# Shaping an antibody against a Streptomyces PadR regulator

The surface this antibody covers spans several helices, a patch of strands and a loop bearing a tryptophan. It belongs to the target, a PadR family transcriptional regulator from Streptomyces.

Target sequence: MTLPTITVLDVLANSAGENIHGLEICSRAHLGTGTVYPMLSRLEKAGLVSARWEDDQTWQEAANEEWRPRRRYYEITGAGKVALTESQQKPKFRARTAQAEDV

Starting antibody Fv: VH: EVQLVQSGAEVKKPGESLKISCKGSGYKFDDFHIGWVRQMPGKGLEWMGDIDPSDLSATYSEKFKVQVTISADKSISTAYLQWSSLKASDTAMYYCARAYYDYEQQKLVLVNYWGQGTLVTVSS VL: DIVMTQTPLSLSVTPGQPASISCRSSQSLVDSEGDLNLHWYLQKPGQSPQLLIYKASNRRSGVPDRFSGSGSGTDFTLKISRVEAEDVGVYYCSQSQEWPVTFGQGTKVEIK

Folding the sequences together gives this model.
Amino acid sequence: MTLPTITVLDVLANSAGENIHGLEICSRAHLGTGTVYPMLSRLEKAGLVSARWEDDQTWQEAANEEWRPRRRYYEITGAGKVALTESQQKPKFRARTAQAEDV
Amino acid sequence: EVQLVQSGAEVKKPGESLKISCKGSGYKFDDFHIGWVRQMPGKGLEWMGDIDPSDLSATYSEKFKVQVTISADKSISTAYLQWSSLKASDTAMYYCARAYYDYEQQKLVLVNYWGQGTLVTVSS
Amino acid sequence: DIVMTQTPLSLSVTPGQPASISCRSSQSLVDSEGDLNLHWYLQKPGQSPQLLIYKASNRRSGVPDRFSGSGSGTDFTLKISRVEAEDVGVYYCSQSQEWPVTFGQGTKVEIK
Repeated sequence: MTLPTITVLDVLANSAGENIHGLEICSRAHLGTGTVYPMLSRLEKAGLVSARWEDDQTWQEAANEEWRPRRRYYEITGAGKVALTESQQKPKFRARTAQAEDV
Repeated sequence: EVQLVQSGAEVKKPGESLKISCKGSGYKFDDFHIGWVRQMPGKGLEWMGDIDPSDLSATYSEKFKVQVTISADKSISTAYLQWSSLKASDTAMYYCARAYYDYEQQKLVLVNYWGQGTLVTVSS
Repeated sequence: DIVMTQTPLSLSVTPGQPASISCRSSQSLVDSEGDLNLHWYLQKPGQSPQLLIYKASNRRSGVPDRFSGSGSGTDFTLKISRVEAEDVGVYYCSQSQEWPVTFGQGTKVEIK
């Protein structure tokens, strides 16, 4: 996995329970839309990220004052979390808790 | 409130360069495309191209693609339209406009705010 | 590019009377989500364009009830139920279905 991909997965992992959309991911990851949106598409196809549309009632209420497009929200999947953890297991040893009691 | 404030009118000679500006305020600049629209004297509206401030990529209509440069400086919430060598036929009113972009459909979906316009006059 | 055709190109209206402007597109303006990507703008004398109607029939906040939009597919209409002096200017239809955004030729509305 590339560093930008790890960055995006990490943003999503730290956003659990939030409604986070593509432009917010760009902002938090410090990456442009031309990088993030194709990546989200690939990650969704690989099953590492899932996406859902903002529900109609929420969107209609928000758009009542001033129209905006419906948002698409992203979440990391269980498989995505596993892939993120494995990419962080470099020779630079540490992240595994098995030996991290104390010393 | 959302505002797009453009630089002032310009009187130029053919062959001179020019860069006009459009400053956005009252909204998150990076969330919207900024387009440039030409209105030749007594004529209708033409979309010249637009820029995504989030990654600074610009898209140009074929008619304008070699004639102008669209850029932005998101640190000051400002978009620019630039000519390296003006022609008399560049005499027109130029508007910037704010547009929602749909990244799923990869298109602009609504233009909802316009700048006040910059009149560019190019004459010998 | 999608060609937008407005009729008429000029209207002279007695104050208080209705006005109707037609806009036709060279291709359907219905997107995969069912939205009608047709919008109406008014450019008053000496001013920049301003959005009146978006997605064929939705009035922008602050736009008077006398303005209404309708249509489907390739054929759209803007109606003004009672034209007032402040309604003079050039009306443009515009499509956002396909890049680049394109505009109709404009319909100049005057009070006679």

Nothing here is measured in a lab: structures and outcomes alike are computed predictions. Numbering runs sequentially along each chain, without an antibody numbering scheme. Each variant is built on and compared with the baseline, the best design so far.

## Heavy D55→R, heavy V109→I, light S61→G

Problem: Heavy D55 touches target G32 and hydrogen-bonds to T33 and the G34 backbone. Heavy V109 rests on target W67, and light S61 grazes target E65. Is a variant with D55→R, V109→I and S61→G predicted to at least match the baseline?

Solution: No, it falls far short, and the starting design stays. No reliable complex emerges. Long, positive arginine probably cannot reproduce aspartate's hydrogen bonds, though any of the edits could contribute.

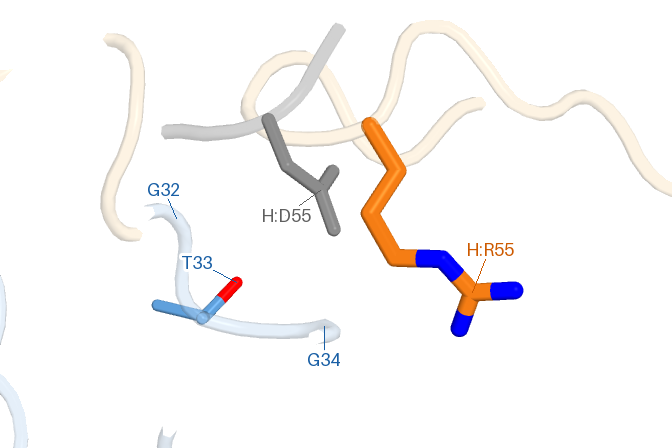
Heavy D55→R beside target G32, T33 and G34, with the old side chain gray, the new one orange and target residues blue. These views use one predicted model apiece and draw its polar contacts as dashes; a bond that most other predictions lack is treated as absent in the text.

## Heavy Y100→E, light S61→N

Problem: Heavy Y100, in CDR-H3, lies against target W67, R68 and P69 and hydrogen-bonds to the W67 backbone. Light S61, in CDR-L2, grazes target E65. Would Y100→E with S61→N make a stronger or weaker candidate?

Solution: Stronger, by prediction, and both edits are kept. E100 loses the hydrogen bond but retains the packing, while N61 bonds to the backbone of target N64 and E65. Elsewhere, heavy K28 gains a salt bridge with target E24, and heavy D102 meets target P69. Asparagine's reach may help, as may an acid near target R68.

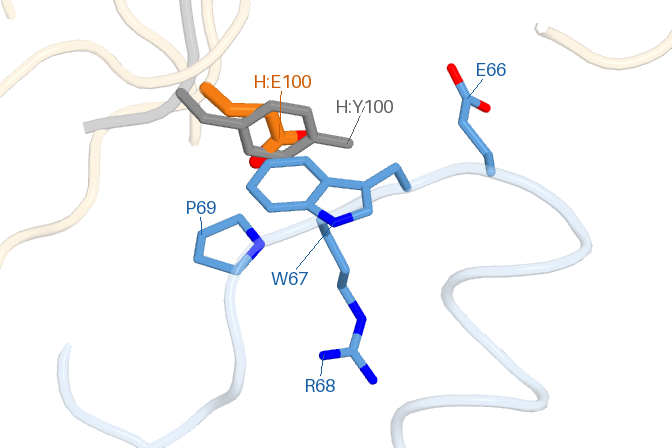
Heavy Y100→E beside target E66, W67, R68 and P69.

## Heavy D31→V, light N61→Y

Problem: Heavy D31, in CDR-H1, touches target L23, and light N61 bonds to the backbone of target N64 and E65. Suppose someone swaps in D31→V and N61→Y. Is that an upgrade?

Solution: No, it is a large predicted downgrade, and the baseline stands. V31 still touches target L23, but Y61 only skims target E65. The heavy K28 salt bridge also disappears, among other shifts. Losing the amide's backbone bonds is a plausible cost.

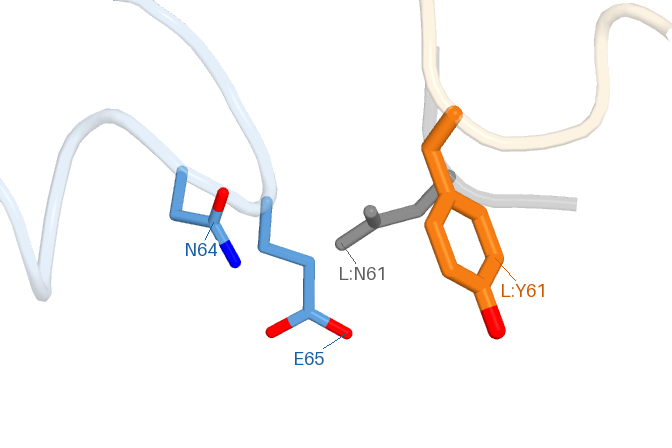
Light N61→Y beside target N64 and E65.

## Heavy N112→Q, heavy Y113→H

Problem: At the end of CDR-H3, heavy N112 now only brushes target E66 and W67, while heavy Y113 touches and hydrogen-bonds to E66. Do N112→Q and Y113→H raise, lower or preserve predicted binding?

Solution: They raise it, and both join the baseline. Q112 lies against target E66 and bonds to the W67 backbone, while H113 keeps tyrosine's contacts. Heavy S54 gains a bond to target T33, though heavy E100 now sits near the like-charged target E66. Glutamine's extra carbon probably brings its amide within reach of the backbone.

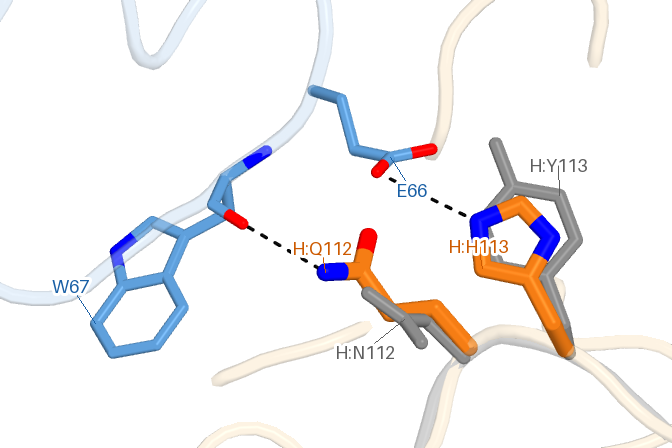
Heavy Y113→H and N112→Q beside target E66 and W67.

## Heavy S54→N, heavy E104→D, heavy H113→Y

Problem: Heavy S54 hydrogen-bonds to target T33, heavy E104 rests on target W53 and R72, and heavy H113 bonds to target E66. The bar is the baseline. Does a variant with S54→N, E104→D and H113→Y clear it?

Solution: No, it is predicted to fall short and is dropped. D104 and Y113 keep their partners, but N54 touches target T33 without bonding, and heavy Q112 loses its packing against target E66. Serine's small hydroxyl may fit T33 better than an amide does.

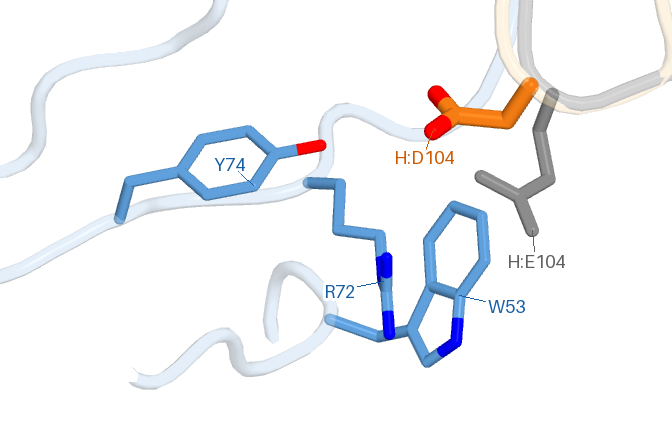
Heavy E104→D beside target W53, R72 and Y74.

## Heavy E100→G, heavy Y103→L, light Y54→F

Problem: Heavy E100 lines target W67, R68 and P69, and heavy Y103 covers target L23, T33 and Y37. Light Y54, a framework residue, flanks target W67. Would E100→G, Y103→L and Y54→F make a stronger or weaker candidate?

Solution: Far weaker, by prediction, so none is kept. The binding arrangement is too uncertain to read. Removing a side chain, an aromatic ring and a hydroxyl together may strip away too much contact surface.

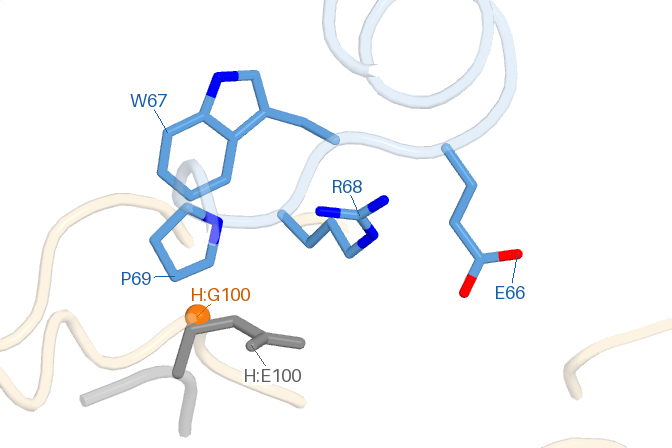
Heavy E100→G beside target E66, W67, R68 and P69.

## Heavy V109→I, light R60→Q

Problem: Heavy V109 sits against target W67, and light R60 grazes target E66. Would swapping in V109→I and R60→Q be an upgrade?

Solution: No, the predicted downgrade is large, and the baseline holds. I109 still meets target W67, while Q60 has no lasting target contact. These small changes do not explain the size of the drop. Crowding at W67 or losing a positive charge near E66 might contribute.

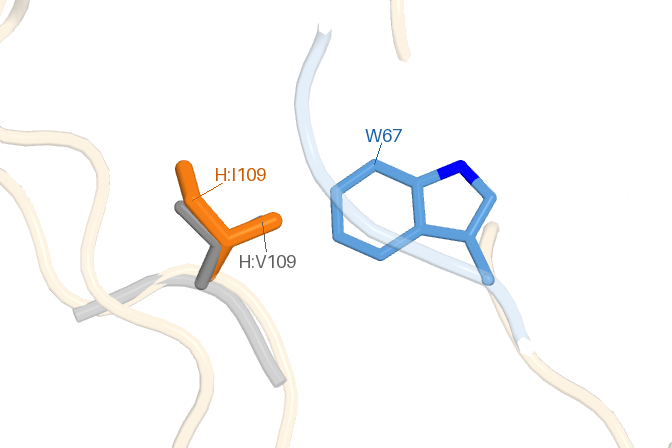
Heavy V109→I beside target W67.

## Heavy L56→T, heavy Y103→F, heavy E104→I

Problem: Heavy L56 makes no consistent target contact. Heavy Y103 covers target L23, T33 and Y37, and heavy E104 lies on target W53 and R72. Do L56→T, Y103→F and E104→I raise, lower or preserve predicted binding?

Solution: They raise it, and all three carry forward. T56 still lacks a partner, F103 keeps tyrosine's contacts, and I104 adds target Y37 to W53 and R72. Heavy E100 lets go of target P69. Nonpolar side chains probably suit this aromatic patch, being cheaper to bury than charged or polar ones.

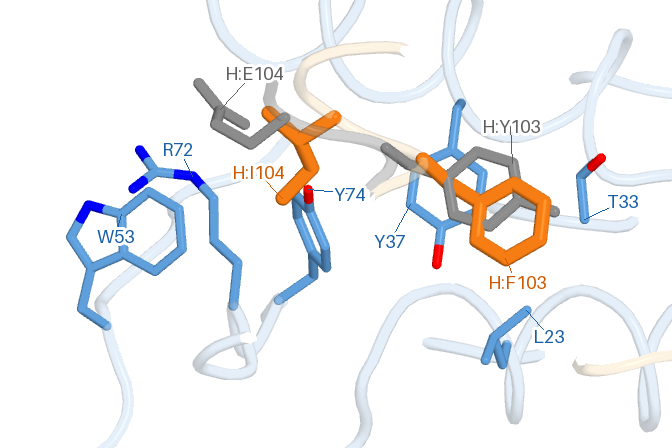
Heavy E104→I and Y103→F beside target L23, T33, Y37, W53, R72 and Y74.

## Heavy R98→L, heavy Q112→Y, light Y54→F

Problem: Heavy R98 forms a salt bridge with target E66. Heavy Q112 touches that glutamate and bonds to the backbone of target W67, which light Y54 flanks. Does a variant with R98→L, Q112→Y and Y54→F measure up to the baseline?

Solution: No, it falls far short in the prediction and is discarded. There is no dependable arrangement to inspect, but leucine cannot form the salt bridge, and tyrosine may be too bulky to replace glutamine.

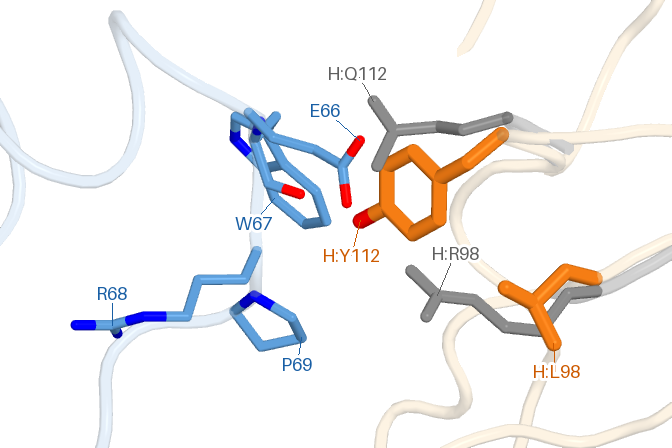
Heavy Q112→Y and R98→L, overlaid on the baseline's pose, beside target E66, W67, R68 and P69.

## Heavy Y101→R, heavy F103→M, light Y54→Q

Problem: Heavy Y101 brushes target P69, heavy F103 covers target L23, T33 and Y37, and light Y54 meets target W67. Is the candidate stronger or weaker with Y101→R, F103→M and Y54→Q?

Solution: Much weaker, as modelled, and the baseline remains. The antibody cannot be placed with confidence. Three rings give way to flexible chains, which may cost both packing and loop shape.

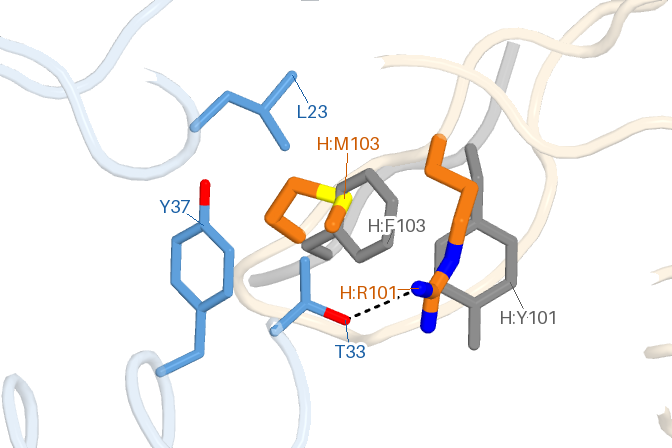
Heavy F103→M and Y101→R with target L23, T33 and Y37.

## Heavy V109→T, heavy L110→H

Problem: Heavy V109 and L110 both press against target W67. Suppose V109→T and L110→H go in. Is that an upgrade?

Solution: No, it is a predicted downgrade, and neither stays. Both new residues still touch target W67, but heavy E100 loses target R68. The tryptophan probably prefers nonpolar neighbours to a hydroxyl and an imidazole.

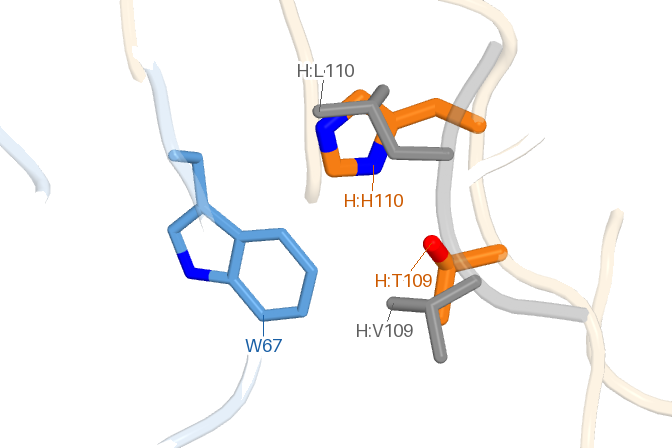
Heavy V109→T and L110→H beside target W67.

## Heavy I104→E, heavy V109→I, light S96→T

Problem: Heavy I104 contacts target Y37, W53 and R72, and heavy V109 contacts target W67. Light S96, in CDR-L3, has no regular target partner. Do I104→E, V109→I and S96→T raise, lower or preserve predicted binding?

Solution: They lower it, leaving the baseline unchanged. E104 keeps isoleucine's partners and even adds packing and a hydrogen bond with target Y74. I109 stays on target W67, T96 remains unengaged, and heavy E100 loses target R68. Burying a charge may cost more than the bond repays, or I109 may fit poorly.

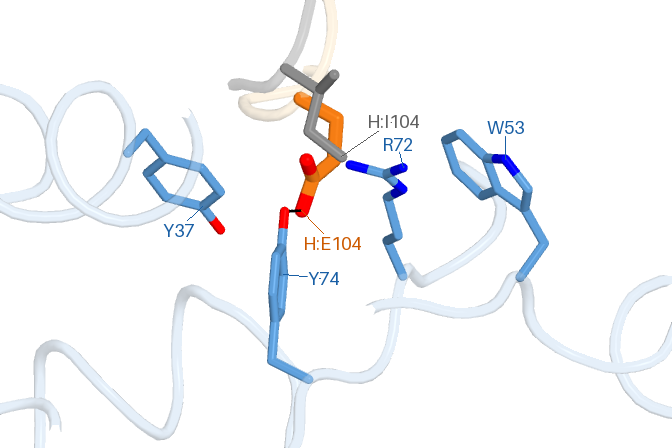
Heavy I104→E beside target Y37, W53, R72 and Y74.

## Heavy Y101→Q, heavy L110→I, light Y54→G

Problem: Heavy Y101 skims target P69, while heavy L110 and light Y54 lie against target W67. Is a variant with Y101→Q, L110→I and Y54→G expected to be at least as good as the baseline?

Solution: No, it falls far short and is set aside. Q101 and I110 keep the old contacts, but G54 no longer reaches the target. Heavy E100 loses target W67 and R68, and heavy S54 loses a bond to target T33. Removing the light-chain ring probably opens the pocket around W67.

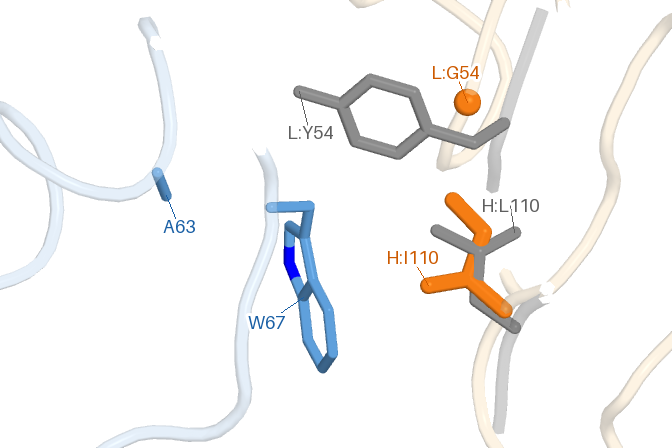
Heavy L110→I and light Y54→G beside target A63 and W67.

## Heavy D55→P, heavy D102→G

Problem: Heavy D55, in CDR-H2, now only brushes target T33 and G34, and heavy D102 rests on target P69. Would D55→P with D102→G give a stronger or weaker candidate?

Solution: Far weaker, by prediction, and both are dropped. No trustworthy complex shows why. Proline restricts a backbone and glycine loosens it, so either loop may lose its shape.

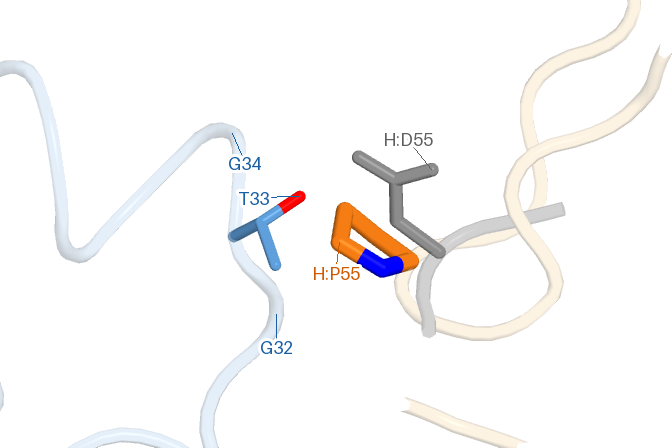
Heavy D55→P, overlaid on the baseline's pose, beside target G32, T33 and G34.

## Heavy Y101→A, heavy Q112→R, light N61→K

Problem: Heavy Y101 grazes target P69, heavy Q112 touches target E66 and bonds to the W67 backbone, and light N61 now just skims target N64 and E65. Would swapping in Y101→A, Q112→R and N61→K be an upgrade?

Solution: No, it is a steep predicted downgrade, and none is kept. R112 retains the backbone bond but shifts its packing from target E66 to W67, while A101 and K61 make only glancing contact. Heavy E100 loses target R68, and heavy D102 loses target P69. CDR-H3 may settle differently without the Y101 ring or with the longer arginine.

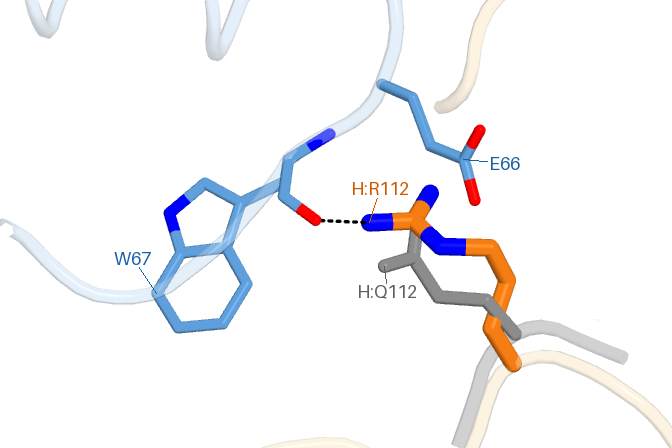
Heavy Q112→R beside target E66 and W67.

## The resulting design

The overall best carries heavy L56→T, Y100→E, Y103→F, E104→I, N112→Q and Y113→H, plus light S61→N. It is predicted to be a far better binder than the start, with a confidently modelled interface.

Final sequence: VH: EVQLVQSGAEVKKPGESLKISCKGSGYKFDDFHIGWVRQMPGKGLEWMGDIDPSDTSATYSEKFKVQVTISADKSISTAYLQWSSLKASDTAMYYCARAEYDFIQQKLVLVQHWGQGTLVTVSS VL: DIVMTQTPLSLSVTPGQPASISCRSSQSLVDSEGDLNLHWYLQKPGQSPQLLIYKASNRRNGVPDRFSGSGSGTDFTLKISRVEAEDVGVYYCSQSQEWPVTFGQGTKVEIK

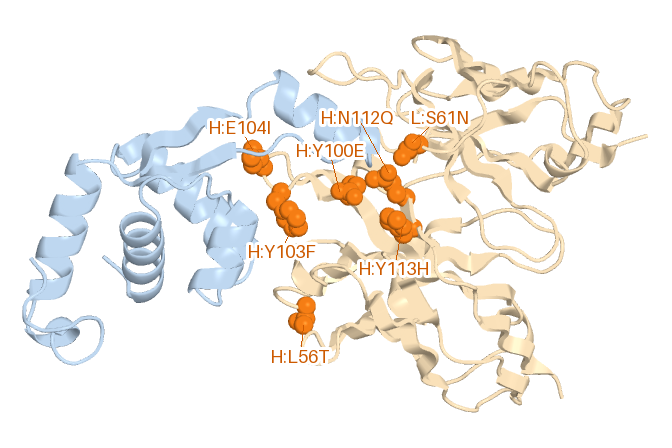
The whole final complex, with the target pale blue, the antibody pale orange and side chains that differ from the start as orange spheres.

## What this target wants

Every variant combines edits, so preferences at single positions are inferences.

Around target W67, the predictions favor nonpolar heavy V109 and L110 together with the tyrosine at light 54. Along the same loop they favor polar partners: positive heavy R98 and hydrogen-bonding heavy H113 for target E66, and the amide of heavy Q112 for the backbone. Acidic heavy E100 and D102 lie along target W67 to P69, and asparagine fares best at light 61, although its contacts fade.

On the helices and strands, they favor an aromatic ring at heavy 103 against target L23, T33 and Y37, and a branched nonpolar residue at heavy 104 against target Y37, W53 and R72. Small, polar heavy D52 and S54 supply hydrogen bonds to target T33.

The predictions argue against an acid at heavy 104, larger or polar residues at heavy 109, bulky ones at heavy 112, and giving up the heavy R98 salt bridge. They also favor leaving heavy D55, heavy Y101 and light Y54 alone, since every variant that replaces one of them fares far worse.